The binder, an antibody Fv, covered a surface of a DUF3303 domain-containing protein formed by two helical stretches and a short piece of loop, where hydrophobic side chains lay among polar and charged ones.

Target sequence: MTNRIKFIWDFHGPNGKPTAEHHIKHLGEFVEAKNLQNTILGVEQITPNHHIAFLVVDKELMDSLRAILKPNRGQYYEEE

Starting design: VH: EVQLVQSGAEVKKPGSSVKVSCKASGGTSSSPADSWVRQAPGQGLEWMGGIFPSLDILNYAQKFQGRVTITADESTSTAYMELSSLRSEDTAVYYCARLPLKRDFGMIWGQGTLVTVSS VL: NFMLTQPHSVSESPGKTVTISCTRSSGDVGKYNYYWYQQRPGSAPTTVIYRSTNRPSGVPDRFSGSIDSSSNSASLTISGLKTEDEADYYCQSWDILTNLEVFGGGTKLTVL

Computed backbone of the complex, before any changes:
């Protein structure tokens, strides 16, 4: 099983949640159009004023997808 | 079922520009075409560029960098490809295409637009 | 970046089986997805295989796609050949490193 990377987009302020949800919709369209495998998409509340959108991808794709999608940050994804 | 309908054939002089339109209609998604491909007479398929405007993604094949402009209007479900500084070797059929958003369908192709560049 | 190399032409008799190769010049062929397009003269291409092994609705099950790691190739196999299968066939894969779509040079299939 290859390790995966979680790309993260940070959205602050009162519109953080709906903005993160909007970003996930478009990331989903990209994932389908490019046939990316082994992906996970989601929105997470960090605090009431901070939401994230995230996309989990295979580690081999990290550098290329980072250059294409330009997330704010990334981390190893914990499997399970 | 999504269909891609392109603008009609054009005859152009060297040094001019051409802008081909591609309107998407039908199906559950009206997203415009995301890719442009051309085919010179008797030749293979050649990818020109692609666009994902909602993610701010726009990429051109190096061969066309500086001469091609791809845009999309999501409100009309229409994509455009403009090729400038035309040469005789740009004579080709230009196709728009959309990558599948659903598993049961392959890439959807427009009918093609013949652009003839002659003096 | 990479190239996809196809034979220029292949031919086979009706009822027989043909395999068209699409050799990837760099990178492990098994780590990427491949599309196959059929183009009859005067027509736009149509997809016969997506995501390396899947058929869109309406494509006969005699069309199949596969990956051959030993030759670093994707392959399109057409069994039970019919005269209507005579066409040009292109493979394609996304180059994630450059964000470009790469096409093979195409293969002319003749059914004799």
């Amino acid at each position: 099983m290859t390790n995966r990377i979680k790309f993260i987009w940070d959205f602050h302020g009162p519109n953080g949640k709906p903005t993160a949800e909007h970003h996930i919709k478009h990331l989903g369209e990209f994932v389908e159009a490019k046939n990316l495998q082994n992906t996970i998409l989601g929105v997470e509340q960090i605090t009431p004023n901070h939401h994230i959108a995230f996309l989990v991808v295979d580690k081999e794709l990290m550098d290329s997808l980072r250059a294409i999608l330009k997330p704010n940050r990334g981390q190893y994804y914990e499997e399970e | 079922e999504v269909q891609l309908v392109q603008s009609g054939a054009e005859v152009k002089k060297p040094g001019s520009s051409v802008k081909v339109s591609c309107k998407a209609s039908g199906g559950t998604s009206s997203s415009p075409a995301d890719s442009w491909v051309r085919q010179a007479p008797g030749q293979g398929l050649e990818w020109m560029g692609g666009i994902f405007p909602s993610l701010d993604i726009l990429n051109y094949a190096q061969k066309f960098q500086g001469r091609v402009t791809i845009t999309a209007d999501e409100s009309t479900s229409t994509a455009y490809m403009e090729l400038s500084s035309l040469r005789s070797e740009d004579t080709a059929v230009y196709y728009c295409a959309r990558l599948p958003l659903k598993r049961d369908f392959g890439m959807i192709w427009g009918q093609g637009t013949l652009v003839t560049v002659s003096s | 970046n990479f190239m996809l190399t196809q034979p220029h032409s292949v031919s086979e008799s009706p009822g027989k089986t043909v395999t068209i190769s699409c050799t990837r010049s760099s990178g492990d062929v098994g780590k990427y997805n491949y599309y196959w397009y059929q183009q009859r003269p005067g027509s736009a291409p149509t997809t016969v295989i997506y995501r390396s092994t899947n058929r869109p609705s309406g494509v006969p099950d005699r069309f199949s796609g596969s990956i051959d790691s030993s030759s670093n190739s994707a392959s399109l196999t057409i069994s039970g050949l019919k005269t209507e299968d005579e066409a040009d066939y292109y493979c394609q894969s996304w180059d994630i490193l450059t964000n470009l779509e790469v096409f093979g040079g195409g293969t002319k299939l003749t059914v004799l």

All structures and binding effects here were computed, and none was tested by experiment. Numbering is sequential along each chain, and residues without a heavy-chain or light-chain label belong to the target.

Heavy-chain I57E yielded a binder predicted to grip the target far less firmly than the starting design. The isoleucine, in CDR-H2, had rested against the target's Phe30 and Ile68. Glutamate probably brought a costly charge to that hydrophobic patch, although no reliable pose emerged to show it. The isoleucine stayed.

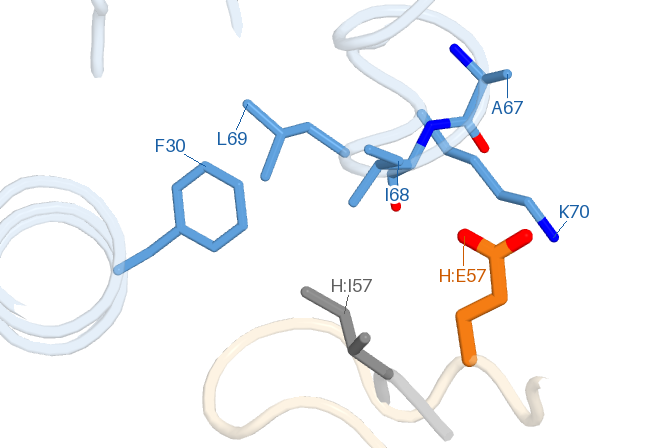
Heavy-chain I57E near Phe30 and Ile68, with the old side chain in gray, the new one in orange and target residues in blue. In every panel, a dashed line is a polar contact in that particular model; some don't hold up in repeat predictions, and the text doesn't count them.

Carrying light-chain R51Q, the binder was expected to attach less firmly. This CDR-L2 arginine had lain against Asn35. Glutamine is shorter and uncharged, so reach or charge may have mattered, but the candidate could not be placed with confidence. It was dropped.

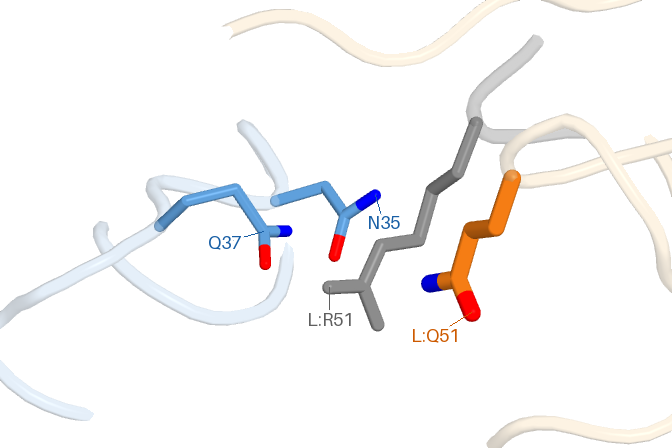
Light-chain R51Q beside the target's Asn35 and Gln37.

Relative to the starting design, heavy-chain F52L + light-chain E101D made the modelled interaction much weaker. The CDR-H2 phenylalanine had contacted Glu29 and Phe30, while the CDR-L3 glutamate had formed a salt bridge with Lys34. Leucine lacks the flat ring, and aspartate holds its charge one carbon closer to the backbone. Either could have hurt, and there was no dependable pose to inspect. Neither was kept.

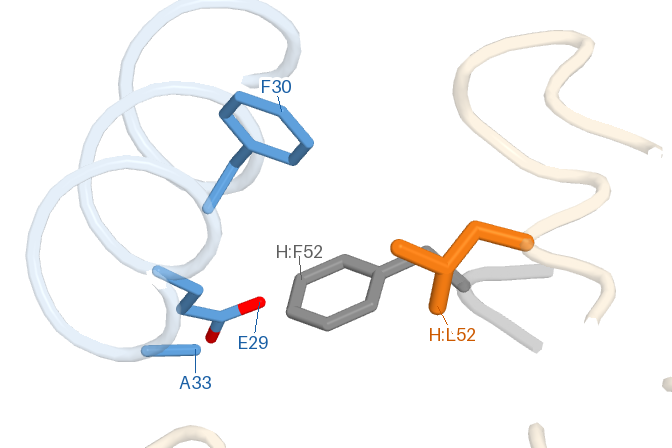
Heavy-chain F52L with the target's Glu29, Phe30 and Ala33.

When heavy-chain F52W + F105M was introduced, the predicted complex was much tighter. Tryptophan kept the contacts with Glu29 and Phe30 and also reached Ala33, suggesting that its larger ring covered more of the helix. Heavy-chain position 105, in CDR-H3, made no lasting target contact before or after, though this pairing could not exclude a contribution from it. The candidate became the best design so far.

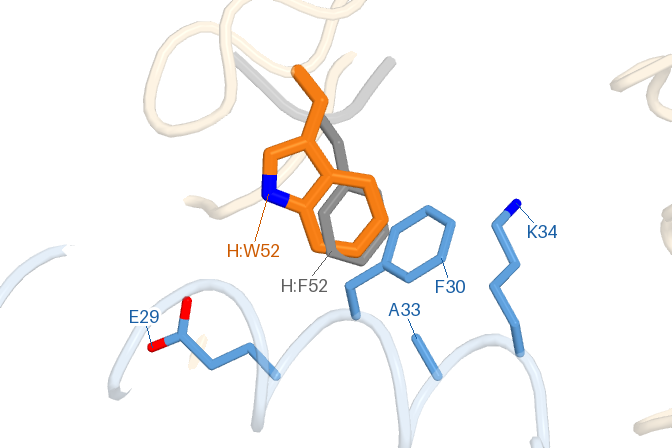
Heavy-chain F52W with the target's Glu29, Phe30, Ala33 and Lys34.

With light-chain N33P, the binder appeared in the model to bind more tightly, and the mutation was carried forward. The CDR-L1 asparagine had touched Asn35, whereas proline met both Lys34 and Asn35. Elsewhere, heavy-chain Pro32 gained Glu29 and light-chain Ile96 gained Ser64, while light-chain Trp94 lost Phe30. The benefit may therefore have included a small resettling of the interface.

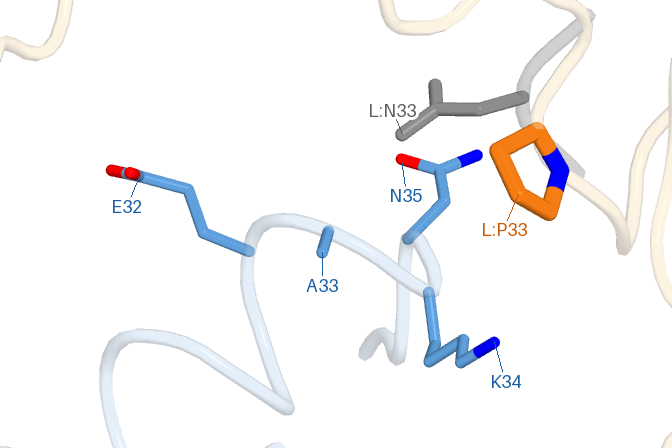
Light-chain N33P near the target's Lys34 and Asn35.

Heavy-chain W52Q + light-chain G30S + light-chain Y35M gave a far looser computed grip than the best design so far. Glutamine only grazed His26 and Glu29, where tryptophan had covered the helix. In CDR-L1, serine lost glycine's faint touch on Asn35, and methionine lost tyrosine's hydrogen bond to the Ala33 backbone. A new backbone hydrogen bond from heavy-chain Asp56 to Lys70 apparently could not offset these and other losses, and all three mutations were discarded.

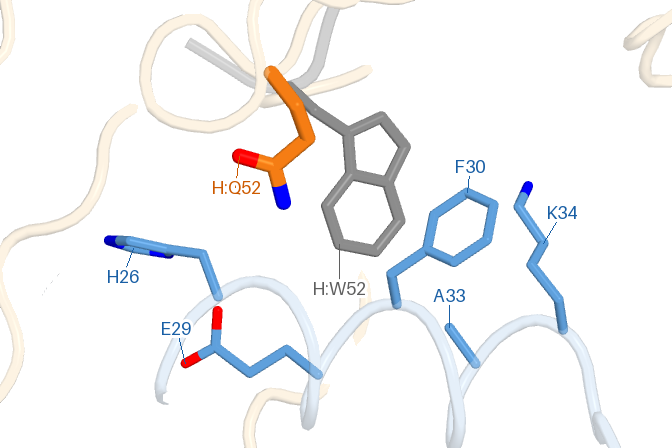
Heavy-chain W52Q with the target's His26, Glu29, Phe30 and Ala33.

Carrying light-chain Y32A + P33Y + L97N, the binder was predicted to attach more firmly. In CDR-L1, alanine brushed Asn35 as its predecessor had, and the new tyrosine lay against Ala33 and Asn35. In CDR-L3, asparagine turned a marginal contact with Ser64 into a hydrogen bond, a sensible match for a hydroxyl group. Light-chain Trp94 also traded Leu36 for Phe30 and Ile68, and heavy-chain Leu101 took over from heavy-chain Pro32 at Glu29. No single mutation could be credited, and all three entered the best design so far.

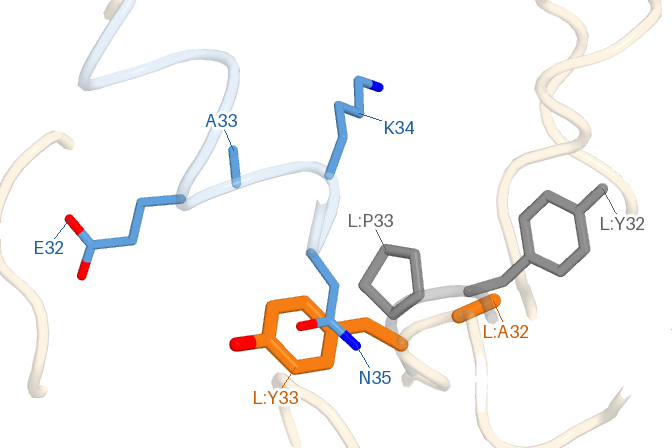
Light-chain P33Y and Y32A beside the target's Glu32 through Asn35.

Against that design, heavy-chain W52F + heavy-chain D104T + light-chain Y33P made the computed interaction much weaker and was rejected. Phenylalanine touched His26 and Phe30 but gave up Glu29 and Ala33, while proline exchanged Ala33 for Lys34. Heavy-chain position 104 had no steady contact in either form. Light-chain Glu101 also lost its salt bridge to Lys34 and light-chain Trp94 left Ile68, so the harm may have spread beyond the mutated sites.

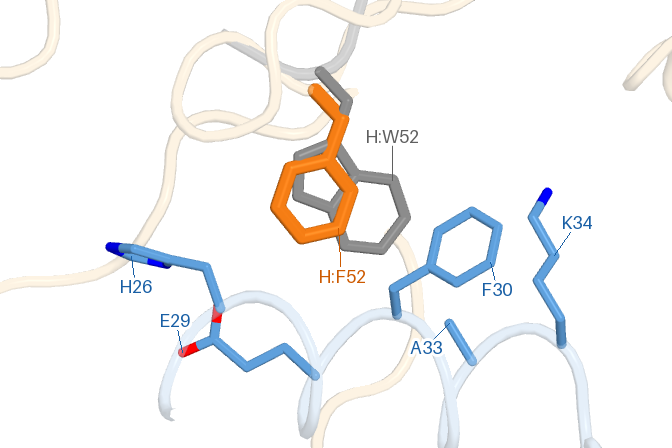
Heavy-chain W52F with the target's His26, Glu29, Phe30 and Ala33.

When heavy-chain W52F + heavy-chain R103E + light-chain W94Y was introduced, the predicted complex was far weaker. The CDR-H3 arginine had formed a salt bridge with Glu32, which a glutamate would probably repel. Both tryptophans flanking Phe30 also gave way to smaller rings. Without a trustworthy pose these explanations remained tentative, and the candidate was set aside.

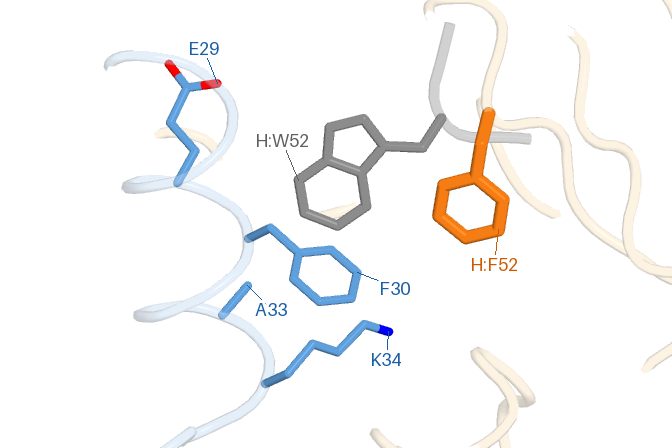
Heavy-chain W52F, laid onto the earlier design's pose, near the target's Glu29, Phe30 and Ala33.

With heavy-chain A33M + S54G, the modelled binder appeared to bind less tightly. Neither alanine nor methionine at the CDR-H1 site engaged the target steadily. The CDR-H2 serine, however, had hydrogen-bonded to His26, which glycine hardly reached. Losing that hydroxyl was a plausible cause, despite gains elsewhere such as a hydrogen bond from light-chain Tyr33 to Asn35. The pair was not retained.

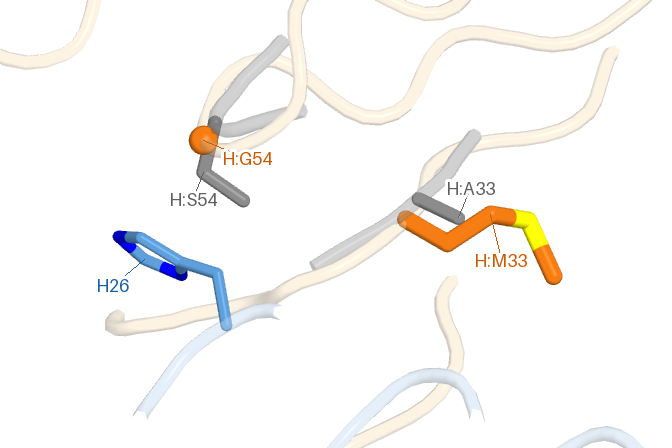
Heavy-chain S54G and A33M with the target's His26.

Heavy-chain W52F + S54G yielded a binder expected to grip less firmly than the best design so far, which stood. Here phenylalanine kept tryptophan's partners, Glu29, Phe30 and Ala33, while glycine again gave up the hydrogen bond to His26. This fitted a useful role for the serine, although its mutation had not been isolated.

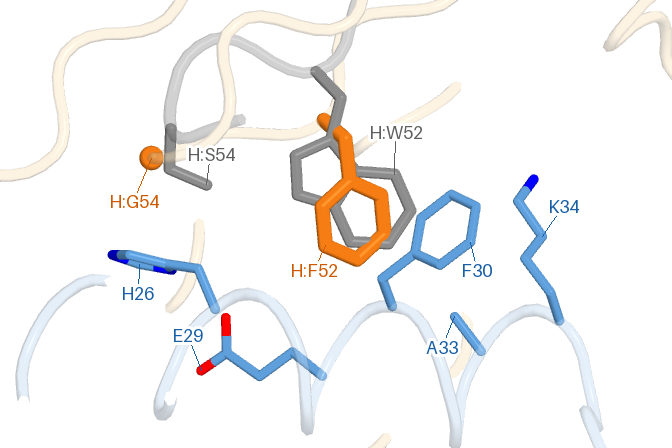
Heavy-chain W52F and S54G near the target's His26, Glu29 and Phe30.

Carrying heavy-chain L55A + light-chain W94Y + light-chain N99F, the binder was predicted to attach much less firmly. Alanine lost the CDR-H2 leucine's contacts with His26, Leu27 and Phe30. In CDR-L3, tyrosine hydrogen-bonded to the Lys34 backbone but left Phe30 and Ile68. Phenylalanine spread over Phe30, Lys34, Leu36, Leu65 and Ile68, where asparagine had met only Ile68. The pose shifted, and light-chain Ile96 came away from Leu61 and Leu65. The new packing seemingly could not replace the old fit, and the candidate was dropped.

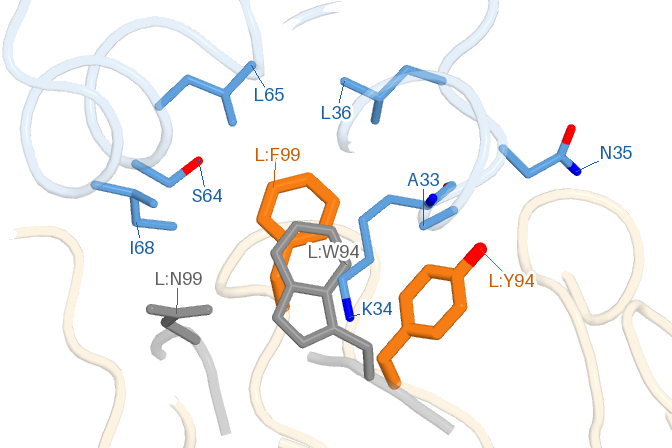
Light-chain N99F and W94Y with the target's Lys34, Leu36, Leu65 and Ile68.

Relative to the best design so far, heavy-chain W52F alone made the modelled interaction far weaker. Phenylalanine held Glu29 and Phe30 but missed Ala33. This isolated the value of the tryptophan, which stayed, and its broader ring was the likely reason. The contacts did not fully explain why the same mutation had cost less alongside heavy-chain S54G, although the Ala33 contact had survived there.

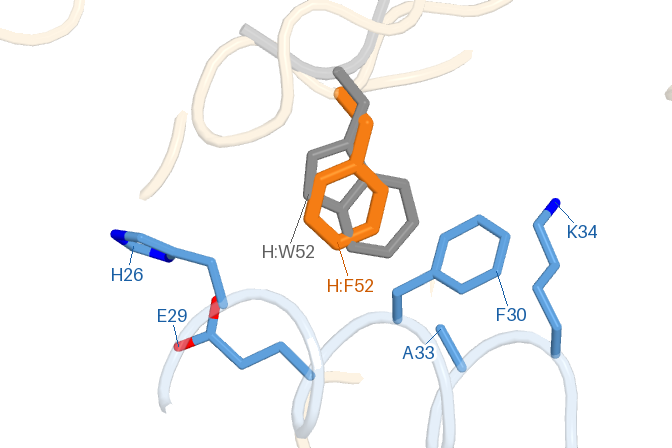
Heavy-chain W52F beside the target's Glu29, Phe30 and Ala33.

When light-chain D28S was introduced, the predicted complex was about as tight as before. Neither side chain at this CDR-L1 position made a persistent target contact, which probably explained why removing the charge mattered little. The aspartate remained.

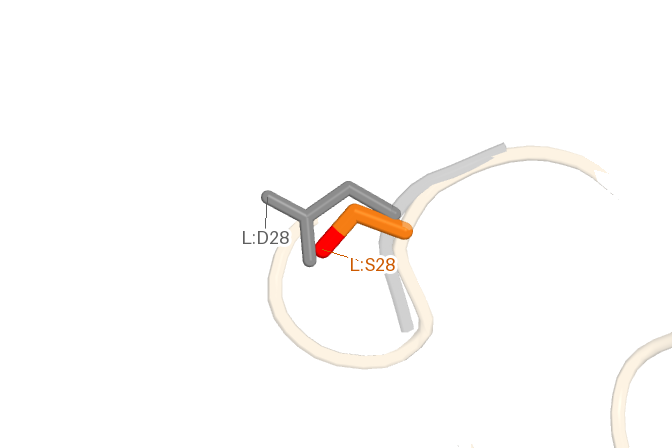
Light-chain D28S, with no target residue near enough to be drawn.

With heavy-chain W52F + light-chain Y33P, the binder was computed to bind far less tightly. Phenylalanine retained only Phe30 and proline only Asn35, so both let go of Ala33. Light-chain Trp94 again moved from Ile68 to Leu36. Light-chain Tyr35 gained a hydrogen bond to the Ala33 backbone, apparently too little to replace the aromatic packing, and neither mutation was adopted.

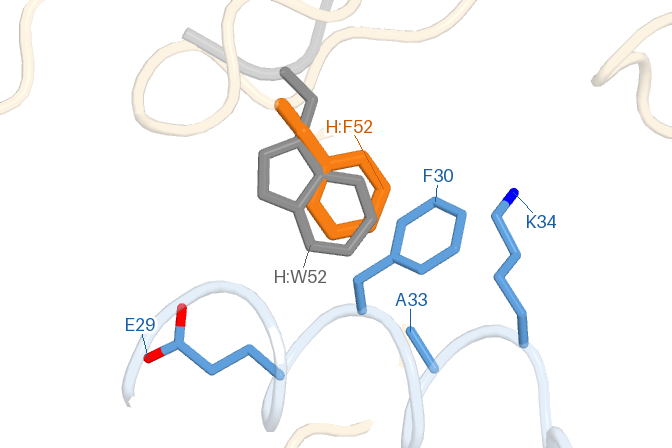
Heavy-chain W52F near the target's Glu29, Phe30, Ala33 and Lys34.

The best design overall thus carried heavy-chain F52W + F105M and light-chain Y32A + N33Y + L97N. Its interface was modelled with confidence, and it was predicted to bind far more tightly than the starting design.

Final design: VH: EVQLVQSGAEVKKPGSSVKVSCKASGGTSSSPADSWVRQAPGQGLEWMGGIWPSLDILNYAQKFQGRVTITADESTSTAYMELSSLRSEDTAVYYCARLPLKRDMGMIWGQGTLVTVSS VL: NFMLTQPHSVSESPGKTVTISCTRSSGDVGKAYYYWYQQRPGSAPTTVIYRSTNRPSGVPDRFSGSIDSSSNSASLTISGLKTEDEADYYCQSWDINTNLEVFGGGTKLTVL

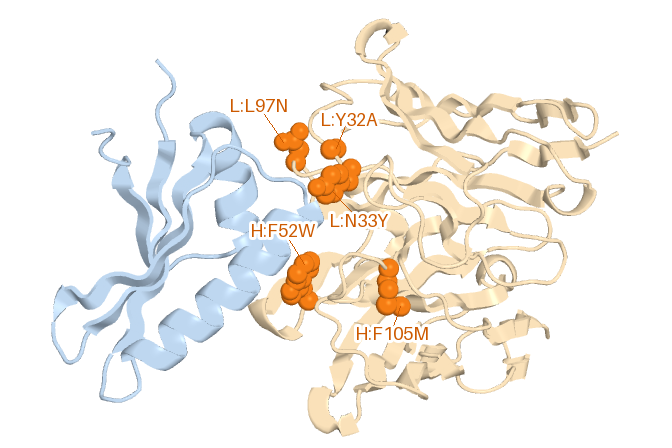
The whole final complex, with the target in pale blue, the binder in pale orange and side chains that differ from the start as orange spheres.

The predictions favored a hydrophobic rim around the target's Phe30. Tryptophan at heavy-chain position 52, spanning Glu29, Phe30 and Ala33, had the clearest support, along with a nonpolar side chain at heavy-chain position 57. Heavy-chain Leu55 and light-chain Trp94 completed the rim, while light-chain Ile96 covered Leu61 and Leu65 and light-chain Tyr33 covered Ala33 and Asn35.

Around that core, the favored design supplied matching polar partners: heavy-chain Ser54 for His26, light-chain Asn97 for Ser64, light-chain Glu101 for Lys34, and heavy-chain Arg103 and light-chain Arg51 for Glu32. Most of these were changed only in combination, so their individual worth was less certain. The predictions argued against a smaller side chain at heavy-chain position 52, an acid facing Phe30 and Ile68, and replacing light-chain Arg51 with glutamine. More tentatively, they disfavored trimming the rest of the rim or removing the hydrogen bonds and salt bridges around it.